Substitutions in a minibinder against a PUM-HD domain-containing protein

The target is a PUM-HD domain-containing protein from the PACMAD clade.

Target sequence: MDTNHSADSSPLGRSASNNASRLGSSSSSRSSSSSSQRAGDFDADGAGLRSLIRRIKEYGVDQETLHDVTRNLVAFSTHWLGSYAVEACILKCPTPLDRELVAATFAALRDHELAEMVQDEYGSCVLQAFLQSAAKDDFLGQEQPRELAQRIERLPEAVLEQTHAKRTVKAIRRMFTRRGD

Starting binder sequence: MSELFPGVTDRQVRRVVRRFIRRLRREGVDEESLRVIRGLVRYYRRHGMDAPAAMDWIFFNIQENARRRGASQKLMRRIRHLFIEALEEELS

Backbone model:
């Protein structure tokens, strides 16, 4: 009769390490070419990003915030915390000139940057938020957001087949053809 | 990637999750889902993860659980924003 044992003597598989397995295809790994994540002047450490979000909560979207976000638009837009700051700039800019700066920054995105953003879980949300906000902005008018939406729809088919890109194209079509006009 | 939460303590992680759960309850989220989220705090503590790493890991698992349950992109964005609001409220 076997009295002890024993296969249970060591629980294997520390689940925390398994669950902490890399977000290996995280935005940093996918866009770690030097330009797309932390290009520009912004210091990309986590303390800087949290400080920026704290400033937004305390002071709203001020000029320093707007400068930091617009100079690093793709890197912030493709980060779960950074995308919050970008959406704040989209939704809470205090003046029409600030909203124009934001719109110009989106319009200046190159096609490969649009492709990166539209395929990213957070970047696709940012693009949708921008297009929806800009479509309703009487100061900006409809021309810029429609042109950006058309650029997105004209991205290569391999890009547009990606899950987040598909959702974005579907959302764009609802924004600009809904209610007939 | 740089550490997002330097100096964050286990107590702060618990309080962020508690604030987040209160926000989800006001949104009408069911108690089973809230219990799963509370379980993430117990899990990381049992497995020795440090608190700064745990914050990111907890967010990831909240998002993955919602995705597996078929959450829409709009709901995923809402969940993300509620979590960010809870963490900034606690940590500012």
């Amino acid at each position: 009769m076997d009295t002890n044992h024993s296969a249970d003597s060591s629980p294997l598989g520390r689940s925390a390490s398994n669950n902490a397995s890399r977000l290996g295809s995280s935005s940093s790994s996918r866009s770690s070419s030097s330009s797309s994540q932390r290009a520009g002047d912004f210091d990309a450490d986590g303390a800087g990003l949290r400080s920026l979000i704290r400033r937004i909560k305390e002071y709203g979207v001020d000029q320093e915030t707007l400068h930091d976000v617009t100079r690093n638009l793709v890197a912030f837009s493709t980060h779960w915390l950074g995308s919050y700051a970008v959406e704040a700039c989209i939704l809470k800019c205090p003046t029409p000139l600030d909203r124009e700066l934001v719109a110009a920054t989106f319009a200046a995105l190159r096609d490969h940057e649009l492709a990166e953003m539209v395929q990213d879980e957070y970047g696709s949300c940012v693009l949708q938020a921008f297009l929806q906000s800009a479509a309703k902005d009487d100061f900006l008018g409809q021309e810029q957001p429609r042109e950006l939406a058309q650029r997105i729809e004209r991205l290569p088919e391999a890009v547009l087949e990606q899950t987040h890109a598909k959702r974005t194209v579907k959302a764009i079509r609802r924004m600009f053809t809904r209610r007939g006009d | 990637m740089s550490e997002l939460f330097p100096g964050v303590t286990d107590r702060q992680v618990r309080r962020v999750v508690r604030r987040f759960i209160r926000r989800l309850r006001r949104e009408g989220v069911d108690e089973e889902s809230l219990r799963v989220i509370r379980g993430l705090v117990r899990y990381y503590r049992r497995h020795g993860m440090d608190a700064p790493a745990a914050m990111d890991w907890i967010f990831f698992n909240i998002q993955e659980n919602a995705r597996r349950r078929g959450a829409s992109q709009k709901l995923m964005r809402r969940i993300r924003h509620l979590f960010i609001e809870a963490l900034e409220e606690e940590l500012s």

All structures and binding effects described here are computed, not measured.

Mutant 1. What is your call on F60L with Q73E in the starting binder: keep, cut or indifferent?

Result: Cut; predicted binding worsens sharply, and the binder cannot be placed reliably. Its Q73, in helix 4, hydrogen-bonds to target S124 and Q128 and lies against C125 and R167. Glutamate cannot donate hydrogen bonds as glutamine does, which may matter here. Binder F60, in helix 3, only grazes target N19, but the two substitutions cannot be judged separately.

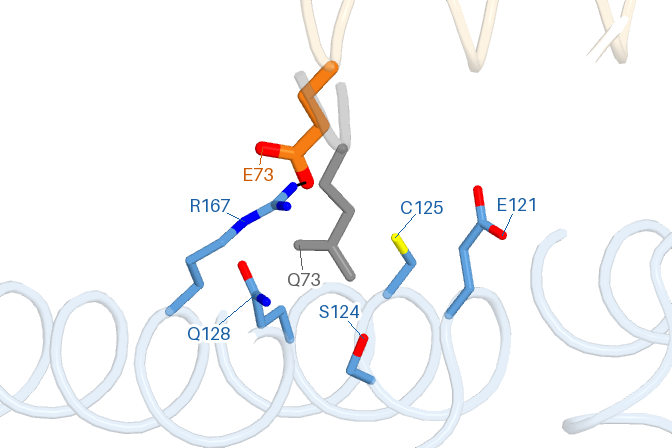
Q73E with target E121, S124, C125, Q128 and R167, showing the old side chain in gray, the new one in orange and target residues in blue. Dashes in these pictures mark polar contacts in a single prediction; the text goes by what most predictions agree on, which may be fewer bonds.

Mutant 2. If we introduce E3Q, should we expect the binder to improve?

Result: No, expect a steep decline, with no dependable bound arrangement. Binder E3 sits in the opening loop and just brushes target G46 and A47. Such faint contacts do not explain the loss.

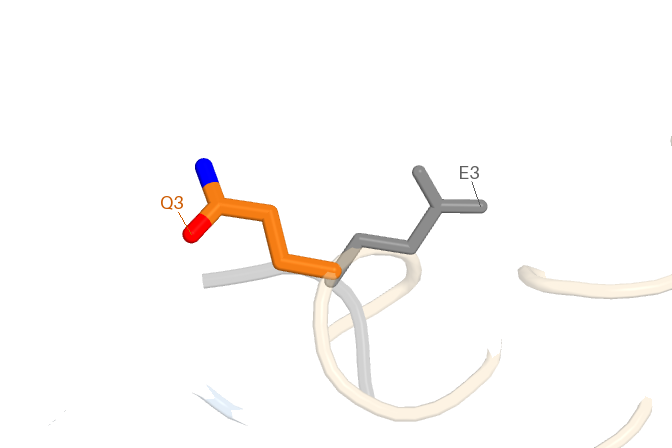
E3Q, with no target residue close enough to draw.

Mutant 3. Claim: the E3K and L87V variant and the running best bind about equally. True or false?

Result: True, about equally by prediction, so the starting design stays. The binder shifts, and its K3 rests against target D45, a plausible partner for a positive side chain. In helix 4, V87 gives up leucine's contact with target W80 and only skims R50. A gain may be offsetting a loss. Evidently position 3 need not be negative, which makes E3Q harder to explain.

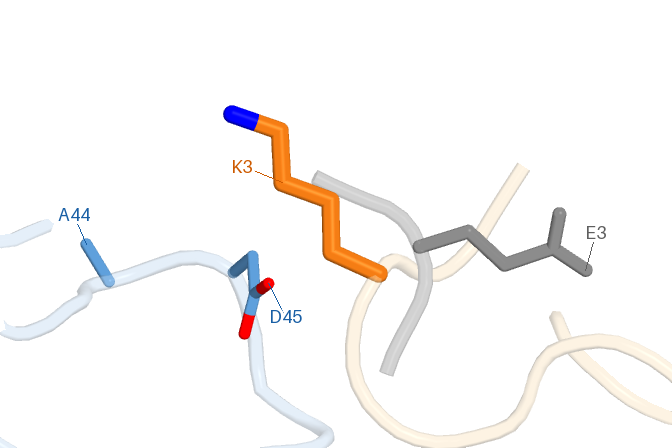
E3K with target A44 and D45.

Mutant 4. True or false: M49I would cost the binder some of its binding.

Result: False; it gains predicted binding, and M49I enters the running best. Neither side chain makes lasting contact with the target from this binder loop. The binder does settle differently, so the stiffer, branched isoleucine may act through the loop's shape.

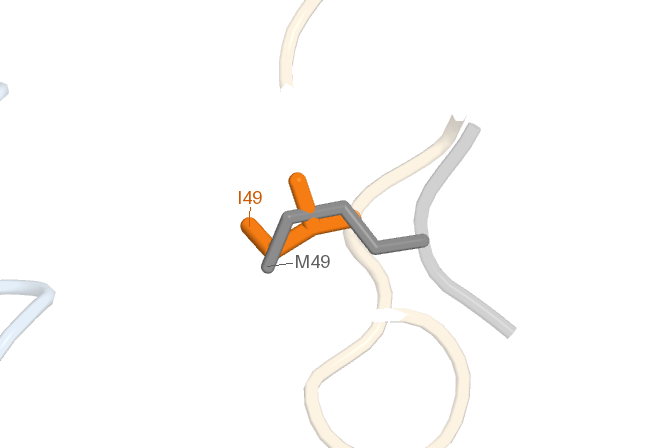
M49I, with no target residue near enough to show.

Mutant 5. Is L40Q worth pursuing for binding?

Result: Not as it stands; it is predicted to bind far worse, with its placement uncertain. Binder L40, in helix 2, has no persistent target contact. Swapping a hydrophobic side chain for a polar one may alter the binder's own packing in this sequence, but the interface offers no explanation.

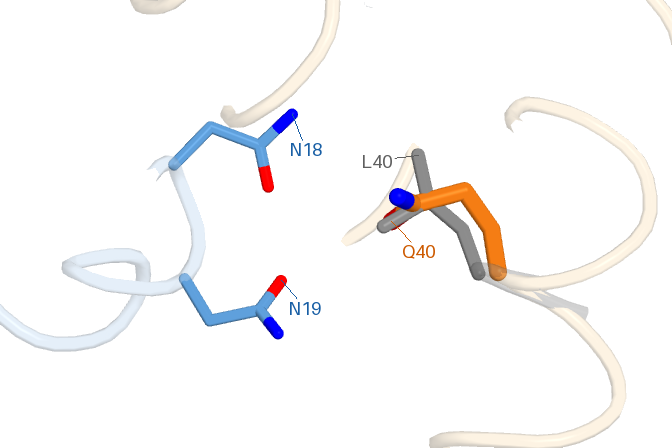
L40Q with target N18 and N19.

Mutant 6. With F5R and I84V, would you call the binder stronger or weaker?

Result: Much weaker in the prediction, which finds no convincing complex. Binder F5, in the opening loop, lies against target R50 and W80, while I84 in helix 4 nestles among W80, L81 and Y84. Arginine would replace a ring with a positive charge near R50, and valine would fill less of a hydrophobic patch. Either could be responsible.

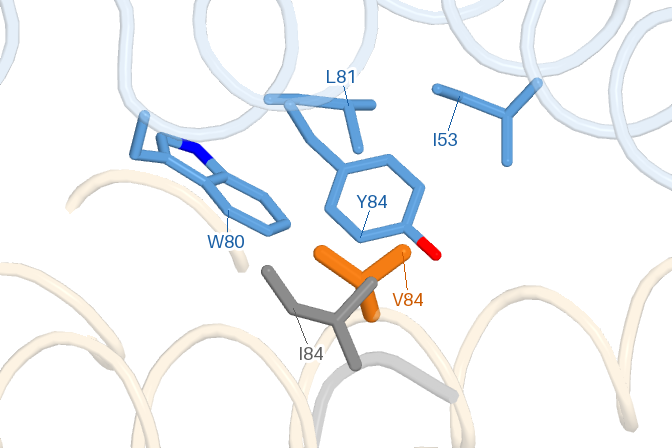
I84V with target I53, W80, L81 and Y84.

Mutant 7. Keep, cut or indifferent: what do you say to M1I with E85Q?

Result: Cut; modelled binding falls steeply, and the binder's position becomes doubtful. Its M1, at the chain's start, holds no regular contact, and its E85 in helix 4 lightly touches target K57 and Y84. Losing a negative charge near that lysine might hurt, but the evidence is thin and neither substitution is isolated.

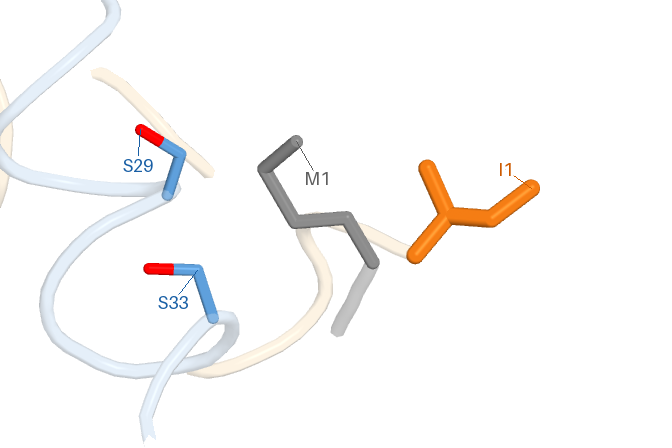
M1I with target S29 and S33.

Mutant 8. Should we expect an improvement from R68Q?

Result: Yes, improvement is expected, and R68Q joins M49I in the running best. This helix 3 position has no sustained target contact before or after. However, the binder moves: its F60 now presses against target W80, while its H81 loses a hydrogen bond to target E87. The benefit is probably indirect, perhaps from fuller enclosure of the tryptophan.

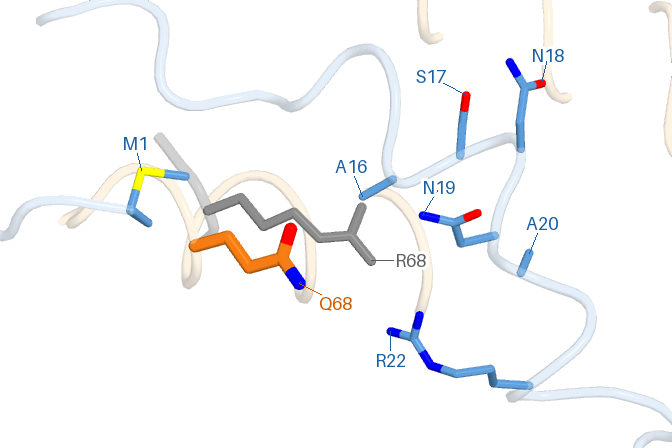
R68Q with target residues including A16, S17, N18, N19, A20 and R22.

Mutant 9. Claim: the F60Y and F83H variant binds about as well as the running best. True or false?

Result: False; it is predicted to bind far worse and has no trustworthy placement. Binder F60 and F83 both meet target W80, from helices 3 and 4 respectively. Each substitution keeps a ring but adds polarity, and a polar group buried without a partner is costly. That could apply to either or both.

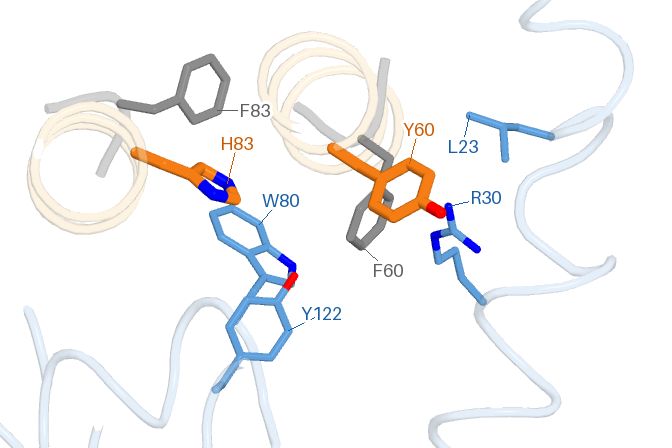
F60Y and F83H with target L23, R30, W80 and Y122.

Mutant 10. True or false: F59I would weaken binding to the target.

Result: True; much of the predicted binding is lost, along with any clear bound position. Binder F59, in helix 3, lies against target W80. Isoleucine is also hydrophobic, so the result suggests that this site needs the shape or reach of a flat ring.

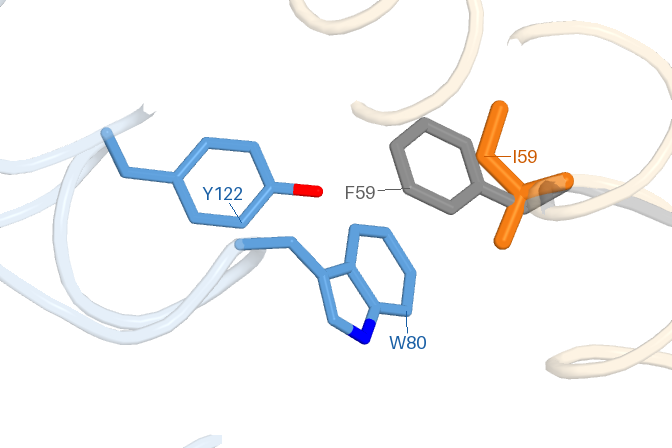
F59I with target W80 and Y122.

Mutant 11. Is the combination of I49V and E88R worth pursuing?

Result: No, computed binding is far worse, and the complex is poorly defined. Binder E88, in helix 4, forms salt bridges with target R50 and R54 and rests against I53 and K57. Arginine would bring a positive charge into this positive patch, making repulsion a reasonable suspect. Binder I49 only grazes target G24, but its substitution cannot be cleared, since position 49 has already mattered from a distance.

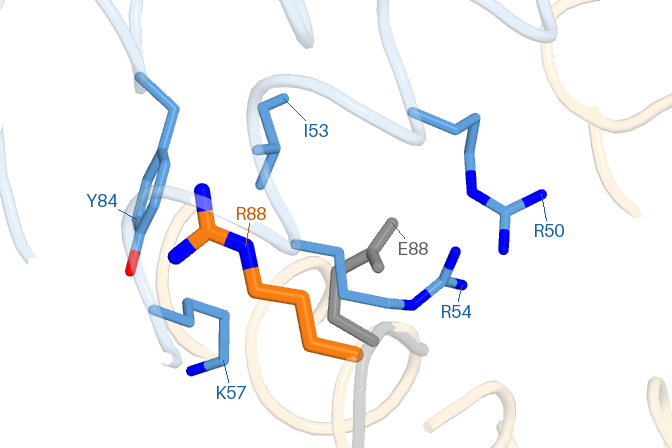
E88R with target R50, I53, R54, K57 and Y84.

Mutant 12. If L40Q is made now that R68Q is present, is the binder stronger or weaker?

Result: Far weaker by prediction, again without a reliable placement. Binder L40 still makes no consistent target contact, so the cause remains unclear. R68Q does not make this substitution tolerable.

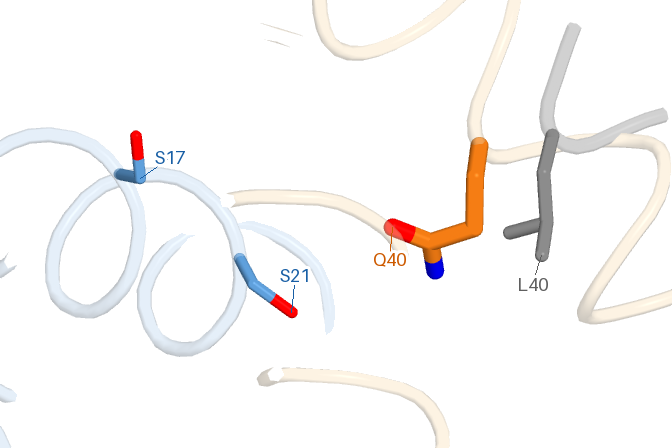
L40Q with target S17 and S21.

Mutant 13. Make a call on W57M: keep, cut or indifferent?

Result: Cut; predicted binding drops heavily, and no credible bound arrangement emerges. Binder W57, in helix 3, only brushes target L23, too little to account for the drop. Its bulky ring may support the binder's fold in a way that slender methionine cannot.

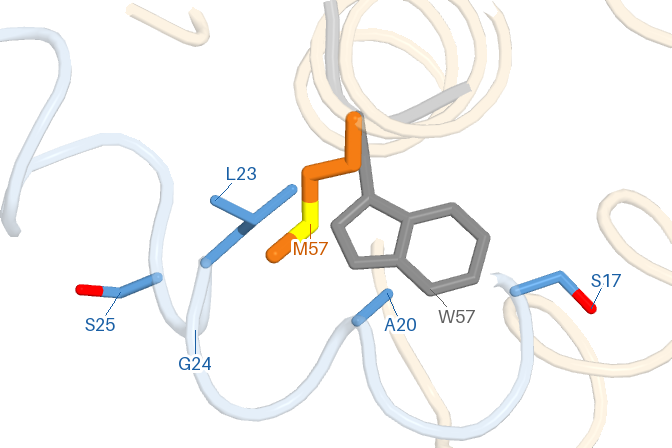
W57M with target S17, A20, L23, G24 and S25.

Mutant 14. If we introduce D30W, should the binder improve?

Result: No, expect no meaningful change; the running best stays. Neither residue engages the target from this binder loop. As the binder shifts, its F60 gains contact with target A16 and its E85 hydrogen-bonds to Y84. Meanwhile its L4 leaves target L81 and its E88 loses the salt bridge to R54. These changes may roughly cancel.

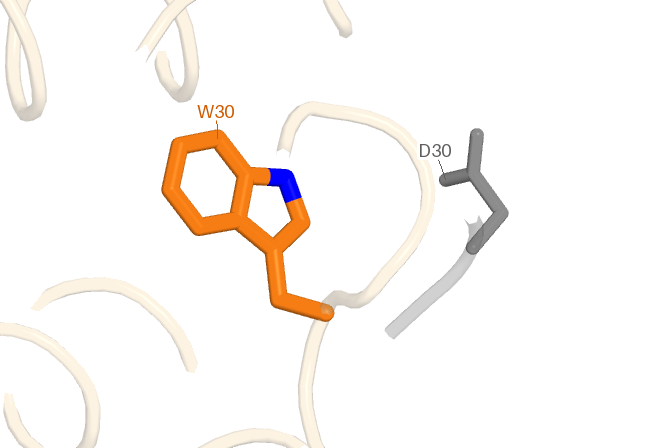
D30W, with no target residue within drawing range.

Mutant 15. Claim: the S2K and A71F variant matches the running best in binding. True or false?

Result: False; it is predicted to bind worse and is set aside. Both are binder loop positions. S2 skims target D45 and G46, K2 just as lightly meets D43, A44 and G46, and position 71 stays out of steady contact. The binder shifts, parting its L4 from target L81 and its F60 from W80, and breaking the salt bridge from its E88 to R54. These losses may explain the decline, though either substitution could cause them.

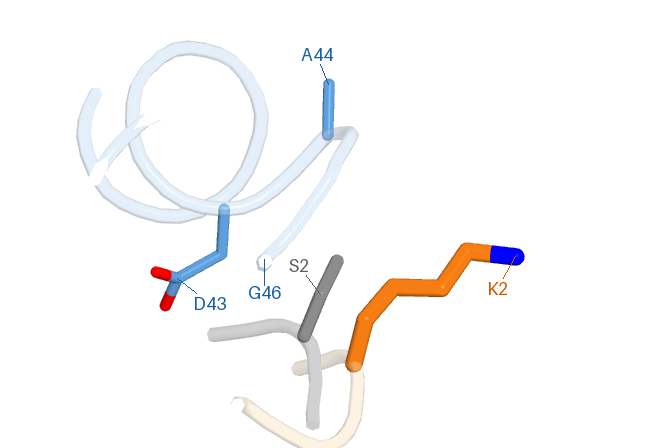
S2K with target D43, A44 and G46.

Mutant 16. True or false: L40Q together with F59H would cost the binder some binding.

Result: False; predicted binding improves, and both enter the running best. Binder H59 keeps a ring against target W80 and also touches and hydrogen-bonds to Y122. Q40 makes no lasting target contact. In the shifted complex, binder R80 loses its hydrogen bond to target S83, and binder S92 leaves R54.

L40Q alone fares badly on this same background, so adding F59H accounts for the turnaround, plausibly by supplying a ring whose polar edge has a partner. F59H is not tested alone, so whether Q40 helps is unknown.

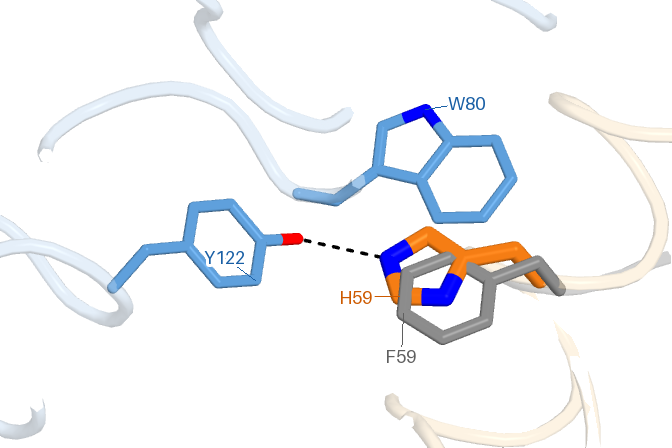
F59H with target W80 and Y122.

Mutant 17. Is D56E with E88V worth pursuing for binding?

Result: Yes, it is predicted to bind better, and both are kept. In binder helix 3, the longer E56 preserves aspartate's hydrogen bond and packing with target W80. V88 gives up the salt bridges to target R50 and R54 and lies against I53 and R54, suggesting that nonpolar contact can serve here.

The binder moves, bringing its I84 against target I53 and its E85 against K57. Its H59 no longer packs against target Y122 but keeps the hydrogen bond, and its R23 comes near target K57, a potentially repulsive pairing. Neither substitution can take sole credit.

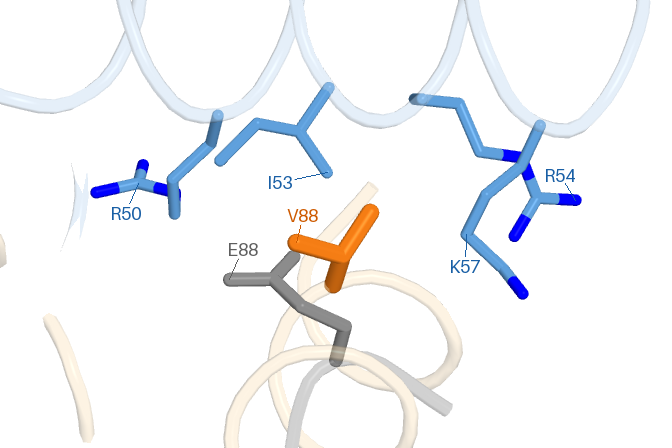
E88V with target R50, I53, R54 and K57.

The best design overall is mutant 17, carrying L40Q, M49I, D56E, F59H, R68Q and E88V. It is predicted to bind far better than the start, and its interface is modelled with confidence.

Final binder sequence: MSELFPGVTDRQVRRVVRRFIRRLRREGVDEESLRVIRGQVRYYRRHGIDAPAAMEWIHFNIQENARQRGASQKLMRRIRHLFIEALVEELS

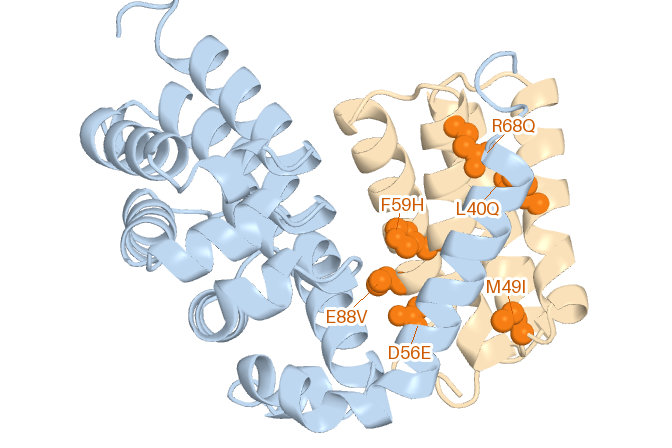
The whole final complex, with the target pale blue, the binder pale orange and side chains that differ from the start as orange spheres.

The predictions favor, above all, a binder that surrounds target W80. Binder F5, F60, F83, I84 and L87 supply hydrophobic surface there, and E56 adds a hydrogen bond. Position 59 appears to need a ring, with histidine also bonding to target Y122. Nearby, binder L4 lies against target G46 and H79, I84 extends to I53, L81 and Y84, and V88 covers I53 and R54.

Polar contacts complete the modelled interface. Binder Q73 hydrogen-bonds to target S124 and Q128, and binder E85 to Y84, while binder R67 and R77 pair with target E121 and E87 respectively. These arginines are never varied, so their importance is inferred from contacts alone.

The predictions argue against F59I, W57M, E3Q and L40Q without H59. Paired substitutions also suggest avoiding positive charge at binder positions 5 and 88, glutamate at 73, and smaller or more polar side chains at 60, 83 and 84. Finally, they favor I49 and Q68, which act with little or no direct contact, so positions away from the interface deserve care too.